# Designing a minibinder for an aphid small RNA 2'-O-methyltransferase

The target is small RNA 2'-O-methyltransferase from Aphididae, possibly a single domain of it: MQRYMAVQEILEHPIWNGSIKKVVDFGCAELGMFKCIKPVPGLNNIMLVDIDFSLLDLNQTKVLPTNYDHLSMSERKEPLTVDIYNGSIADLDDRMLGVDAVICVELIEHLHSDVLNAVPHTVFEFIRPALALFTTPNVEFNILFPNFHTEFRHDDHKFEWTRKQLKDWARKITSCYPDYAVQFDGIGAAPYGGEKLGCCSQMAIFYRKDMKTSPAKPIVNYLCNYFKLNS

The starting minibinder, our first baseline, is: MLEELEKALKEIEEEIKALKKAKKENKPVKAKHMRITWPPGSSHPLAAPGEASDKPLSPKSIDRRLKLLEEAKKLVEKNIEEEKKK

Every structure and binding outcome described here is computed, not measured.

## The first strand and its neighbouring loop

The first design makes T37P and W38F in the binder's first strand and P40G in the following loop. T37 hydrogen-bonds to target T81, W38 lies against target P65, M73 and L80, and P40 meets target K77, E78 and P79. The result is a poorer predicted binder, with no reliable placement on the target. Proline may disrupt strand pairing while the smaller residues give up packing, but their effects cannot be separated.

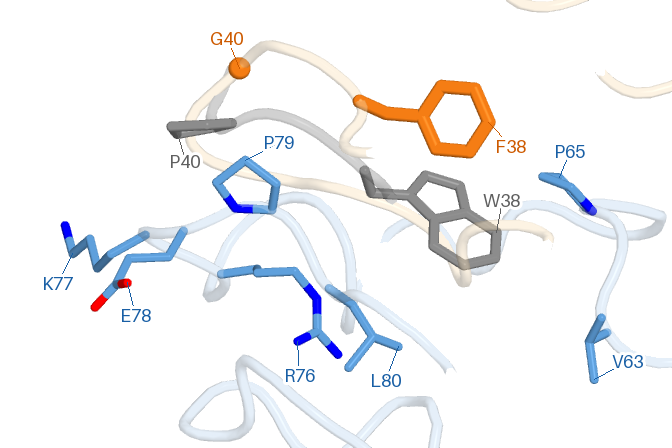
W38F and P40G near target V63, P65 and R76 to L80, with old side chains gray, new ones orange and target residues blue. Only one of the repeated predictions is pictured each time, with dashes for its possible hydrogen bonds; a bond that most other predictions lack is treated as absent in the text.

P39I replaces a first-strand proline that has no lasting target contact. This is a far better predicted binder and becomes the baseline. I39 only grazes target M73, but binder W38 trades target P65 for D69, and binder S43 gains a backbone hydrogen bond to target H70. Removing proline probably lets the neighbouring residues settle more favorably.

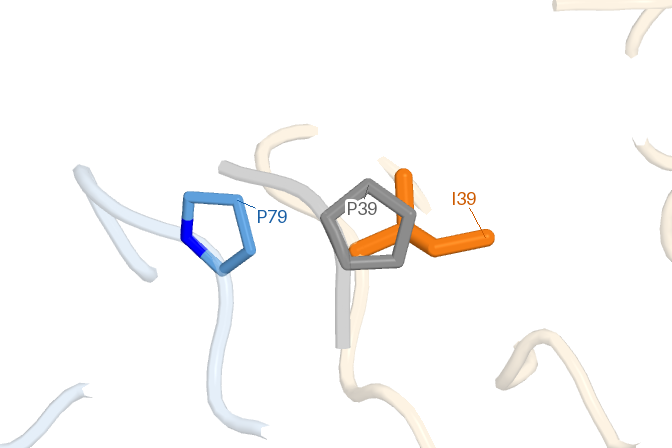
P39I beside target P79.

## The second helix and nearby strands

S61T and R65M alter second-helix residues that both engage target D57, S61 by a hydrogen bond and R65 by a salt bridge. The design is a far poorer predicted binder. It has no dependable bound position, plausibly because the polar pairing around that aspartate is disturbed.

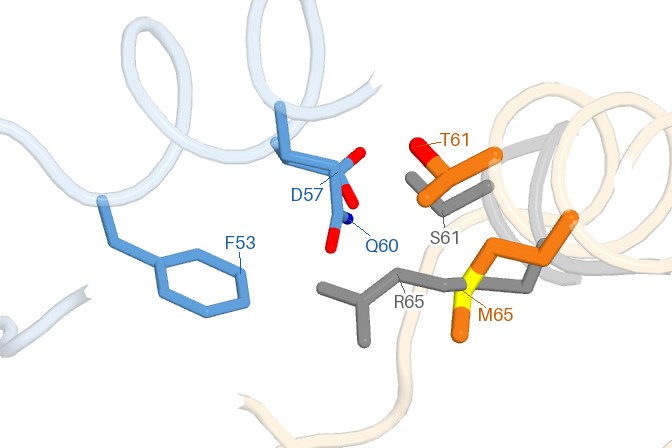
R65M and S61T, laid onto the earlier design's pose, with target F53, D57 and Q60.

Next come S42T in the loop, P45M in the second strand, and L68F and E71M in the second helix. S42 skims target M73 and S74, P45 meets target P65 and M73, L68 covers target Q60, T61 and L64, and E71 scarcely reaches that leucine. Together they give a far better predicted binder, and all are kept. M45, F68 and M71 gather around target L64, T42 makes a backbone hydrogen bond to target H70, and binder W38 adds target F34, V63 and P65. Fuller hydrophobic burial is a likely reason, though no single substitution can claim it.

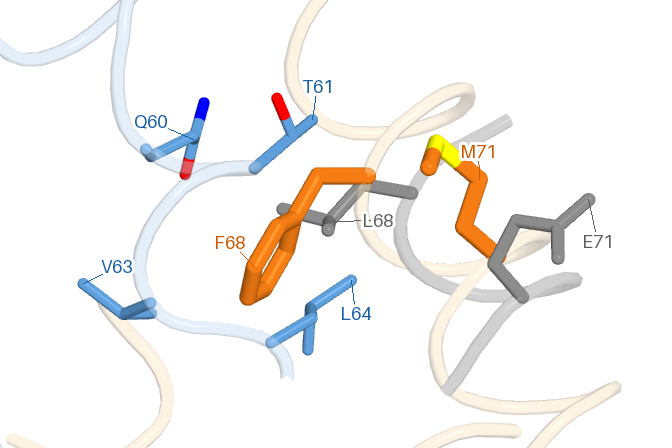
L68F and E71M with target Q60, T61, V63 and L64.

M34I changes a first-strand residue that currently has no steady partner. Predicted binding is about the same, so the baseline stays. I34 rests against target Q60 and I84 and pairs with the I84 backbone, but binder I36, P40 and T42 lose contacts, perhaps cancelling the gain.

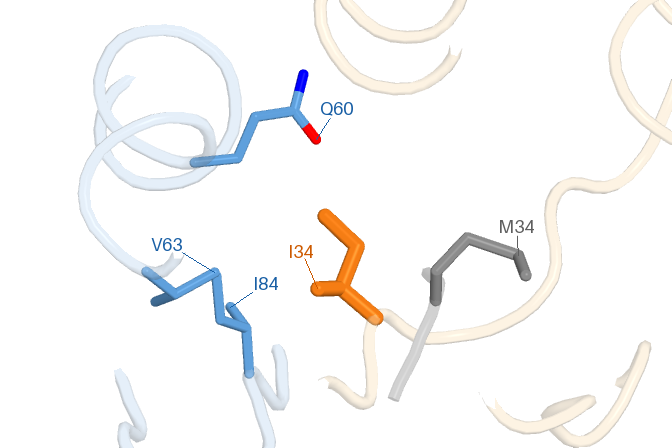
M34I with target Q60, V63 and I84.

The loop substitution L57M comes with S61H, R65A and L75F in the second helix. L57 and R65 lean on target F53, S61 and R65 engage target D57, and L75 meets target L64. A far poorer predicted binder results. H61 finds target F53, S54 and D57, but the other new side chains make only glancing contact. Looser packing and the loss of polar bonds from positions 61 and 65 to target D57 may both contribute.

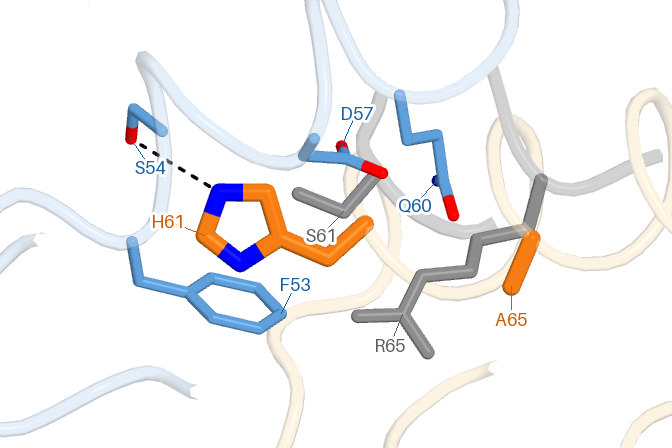
S61H and R65A with target F53, S54, D57 and Q60.

## The strand pairing and the loop facing target H70

T37I removes the first-strand hydroxyl that bonds to target T81, while N79S changes a second-helix residue without steady contact. This better predicted binder becomes the baseline. I37 lightly touches target P79, L80 and T81, S79 remains unengaged, and binder R65 gains a hydrogen bond to target Q60. The threonine's bond appears dispensable, perhaps because isoleucine is also beta-branched and suits a strand.

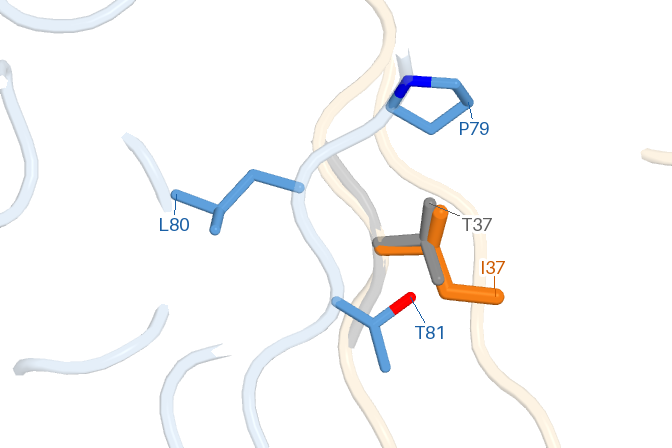
T37I with target P79, L80 and T81.

K20E reverses a first-helix charge with no target partner, and S43D replaces the loop serine that touches target H70 and makes a backbone hydrogen bond to it. The pair makes a far poorer predicted binder. E20 still has no partner, and D43 loses the bond and only brushes the histidine. In this setting, aspartate may unseat the loop.

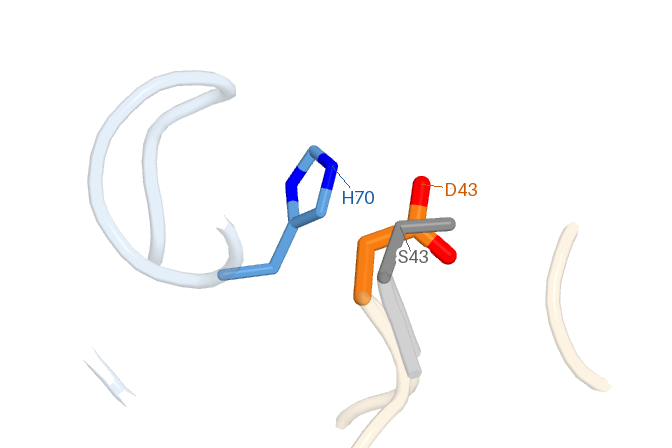
S43D beside target H70.

H33P, just before the first strand, replaces a histidine resting on target I84. It is a poorer predicted binder. P33 hardly reaches that isoleucine, and binder R35, T42 and M45 also lose contacts, suggesting that proline here shifts the strand without any compensating gain.

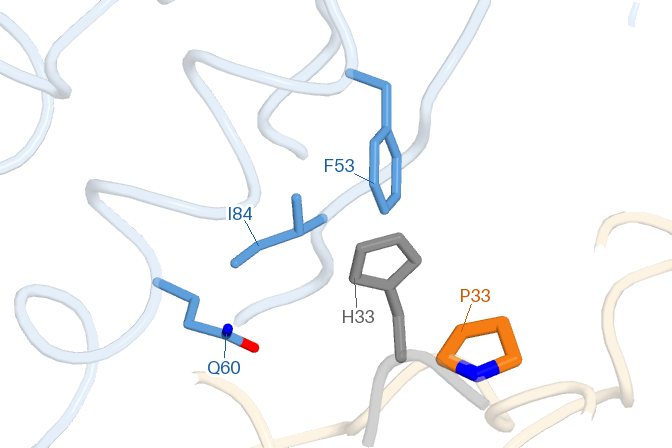
H33P with target F53, Q60 and I84.

I37R, T42V and M71L span strand, loop and helix. I37 skims target P79 to T81, T42 has its backbone bond to target H70, and M71 covers target T61 and L64. This design is a far poorer predicted binder. R37 lies against target P79, but L71 keeps only target L64, and neither V42 nor binder S43 bonds to target H70. Release of the loop and thinner helix packing are both plausible causes.

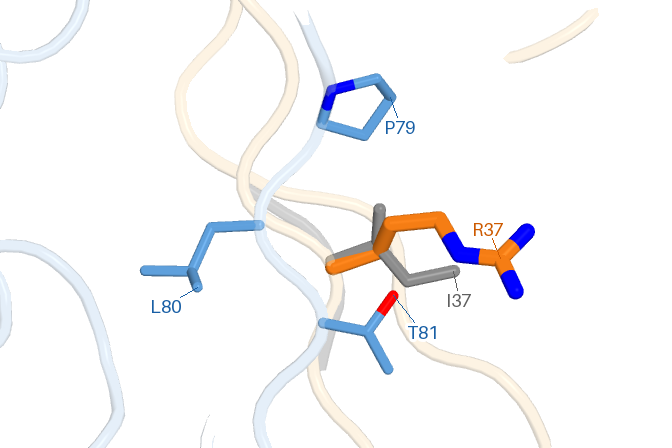
I37R with target P79, L80 and T81.

R35K, S43K, E51R and R65D rework the binder's charges. Strand residue R35 forms a salt bridge with target D83, loop residues S43 and E51 touch target H70 and R95 respectively, and helix residue R65 bridges to target D57. The outcome is a far poorer predicted binder that cannot be placed reliably. Repulsion is a reasonable guess, since R51 and D65 would each face a like charge.

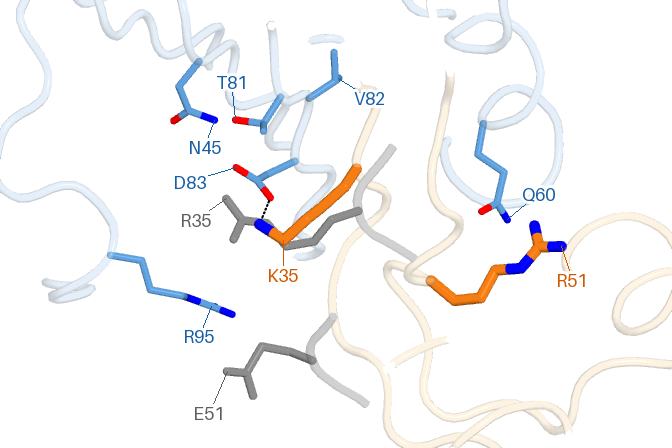
R35K and E51R with target N45, Q60, T81, V82, D83 and R95.

S43D returns, again replacing the serine bonded to target H70, now with E70N at a non-contacting second-helix position. This too is a far poorer predicted binder. D43 loses the bond and merely grazes target H70 and M73, while N70 stays unengaged. The repetition points to D43 as a liability on this baseline.

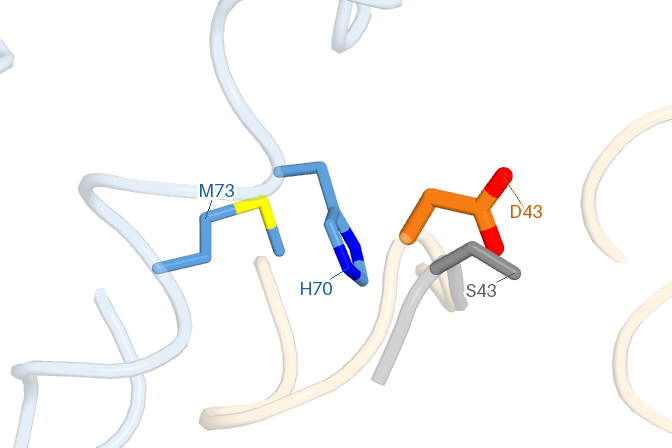
S43D with target H70 and M73.

## The scaffold and the interface rim

A8S in the first helix and V29I and A48Q in loops all change residues without steady target contact. The design is a better predicted binder and is carried forward. The new residues make no steady contact either. Elsewhere, binder H33 gains a hydrogen bond to target D83 and contact with Y85, while binder T42 and S43 lose their bonds to target H70. The contacts do not clearly explain the improvement.

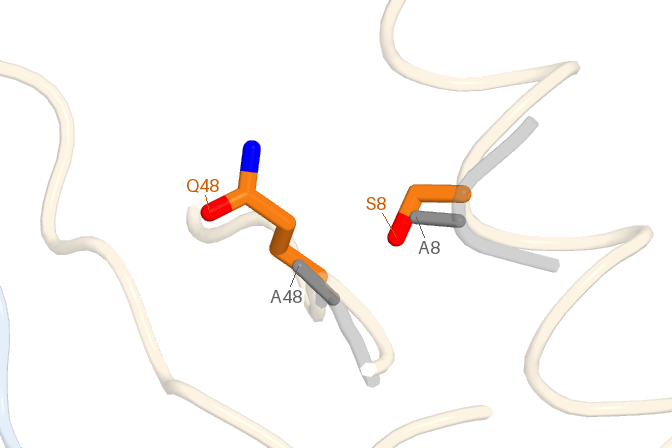
A8S and A48Q, with no target residue close enough to draw.

R35Y in the first strand accompanies S61D, R64P and R65V in the second helix. R35 pairs with target D83, S61 and R64 with target D57, and R65 with target Q60. The combination is a far poorer predicted binder, and its docking is uncertain. Likely faults include lost salt bridges, an acid facing target D57, and a proline within a helix.

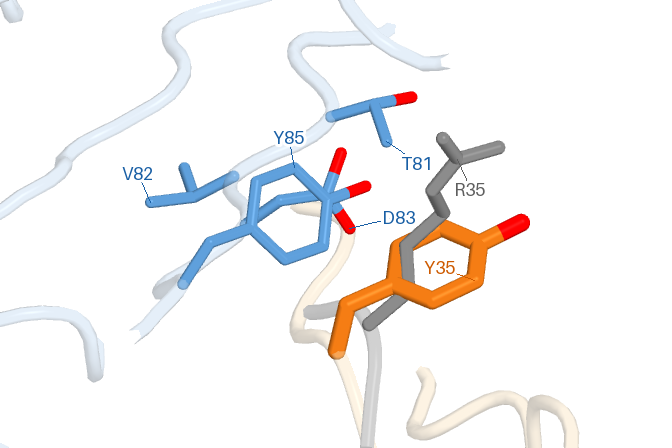
R35Y, laid onto the earlier design's pose, with target T81, V82, D83 and Y85.

S43D now joins H44Y in the second strand and L75Q in the second helix. S43 only skims target H70 and M73, H44 skims M73, and L75 sits against target L64. It is an equally good predicted binder, more or less, and is not adopted. D43 makes the backbone bond to target H70, Y44 brushes that histidine, and Q75 bonds to the backbone of target P65. The effect of aspartate at 43 thus seems to depend on its surroundings.

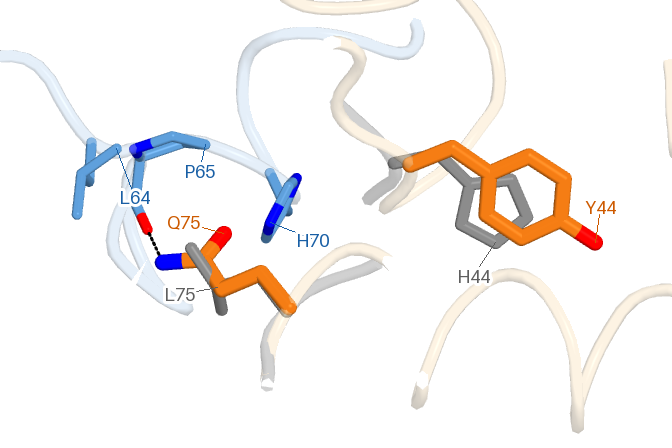
L75Q and H44Y with target L64, P65 and H70.

## Along the target strand from T81 to Y85

R35K and I37A in the first strand come with M71N in the second helix. R35 contacts target T81 and D83, I37 lightly meets target P79 to T81, and M71 covers target T61 and L64. They yield a far poorer predicted binder. K35 keeps the salt bridge to target D83, but A37 and N71 make only faint contact, and binder H33 loses its hydrogen bond. Reduced hydrophobic cover is the likelier problem.

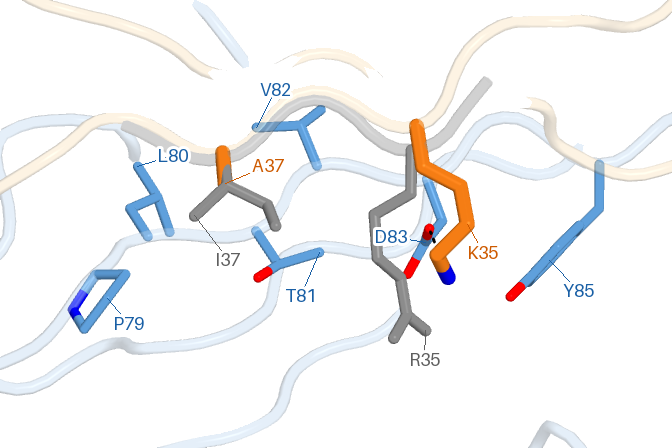
R35K and I37A with target P79 to D83 and Y85.

H33P, M34I and S43D are now combined with A47Y in the second strand. H33 touches target D83 and Y85, S43 grazes target H70 and M73, and M34 and A47 lack steady partners. This is a better predicted binder and becomes the baseline. P33 rests on target Y85, I34 pairs with the backbone of target I84, and both T42 and D43 make backbone bonds to target H70. Y47 has no steady contact. Extending the strand pairing while holding the loop may explain the gain, although H33P alone was unfavorable and M34I alone neutral on earlier baselines.

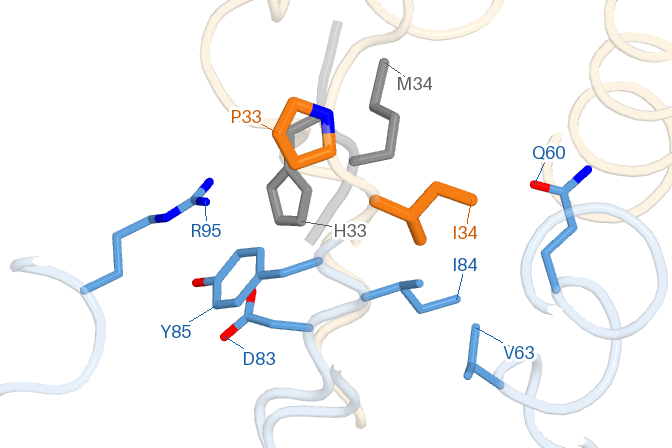
H33P and M34I with target Q60, V63, D83, I84, Y85 and R95.

R35K, on its own, replaces the strand arginine that touches target T81 and bridges to D83. The design is a comparable predicted binder, and the baseline stays. K35 touches both residues without the salt bridge, suggesting that the bridge matters little here and that earlier losses involving R35K owed more to the accompanying substitutions.

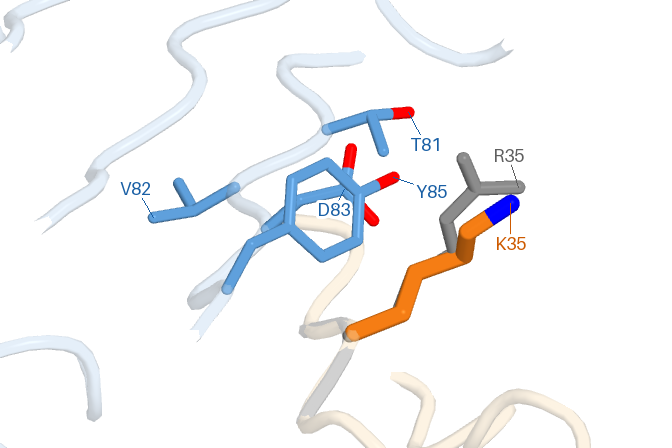
R35K with target T81, V82, D83 and Y85.

## The whole interface

The best design carries A8S, V29I, H33P, M34I, T37I, P39I, S42T, S43D, P45M, A47Y, A48Q, L68F, E71M and N79S. It is a far better predicted binder than the start, with a confidently modelled interface.

Its sequence is: MLEELEKSLKEIEEEIKALKKAKKENKPIKAKPIRIIWIPGTDHMLYQPGEASDKPLSPKSIDRRLKFLEMAKKLVEKSIEEEKKK

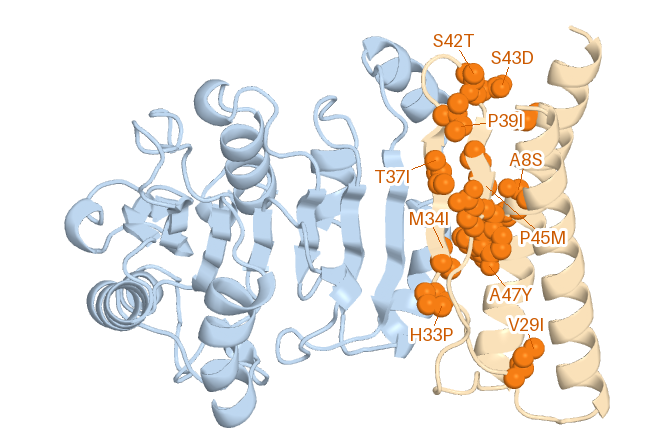
The final complex, with the target pale blue, the binder pale orange and side chains that differ from the start as orange spheres.

The predictions favor a binder strand whose positions 34, 36 and 38 pair with the backbone of target I84, V82 and L80. Isoleucines suit this strand, notably in place of proline at 39. Binder W38 supplies a large aromatic anchor among target F34, K38, P65, D69, M73, L80 and V82, and the following loop sets P40 against target P79 and brings positions 42 and 43 to target H70.

They also favor substantial hydrophobic side chains at binder 45, 68, 71 and 75 around target L64, and a small hydrogen-bonding residue at 61 with arginine at 64 facing target D57. Binder R65 is worth retaining too, although it has no steady contact in the final model. Much of this evidence comes from grouped substitutions.

The changes to avoid are acids near target D57, proline at binder 37 or within the second helix, and short or polar replacements for binder M71. Binder P33 and D43 are favored only in some settings, so each needs judging together with its neighbours.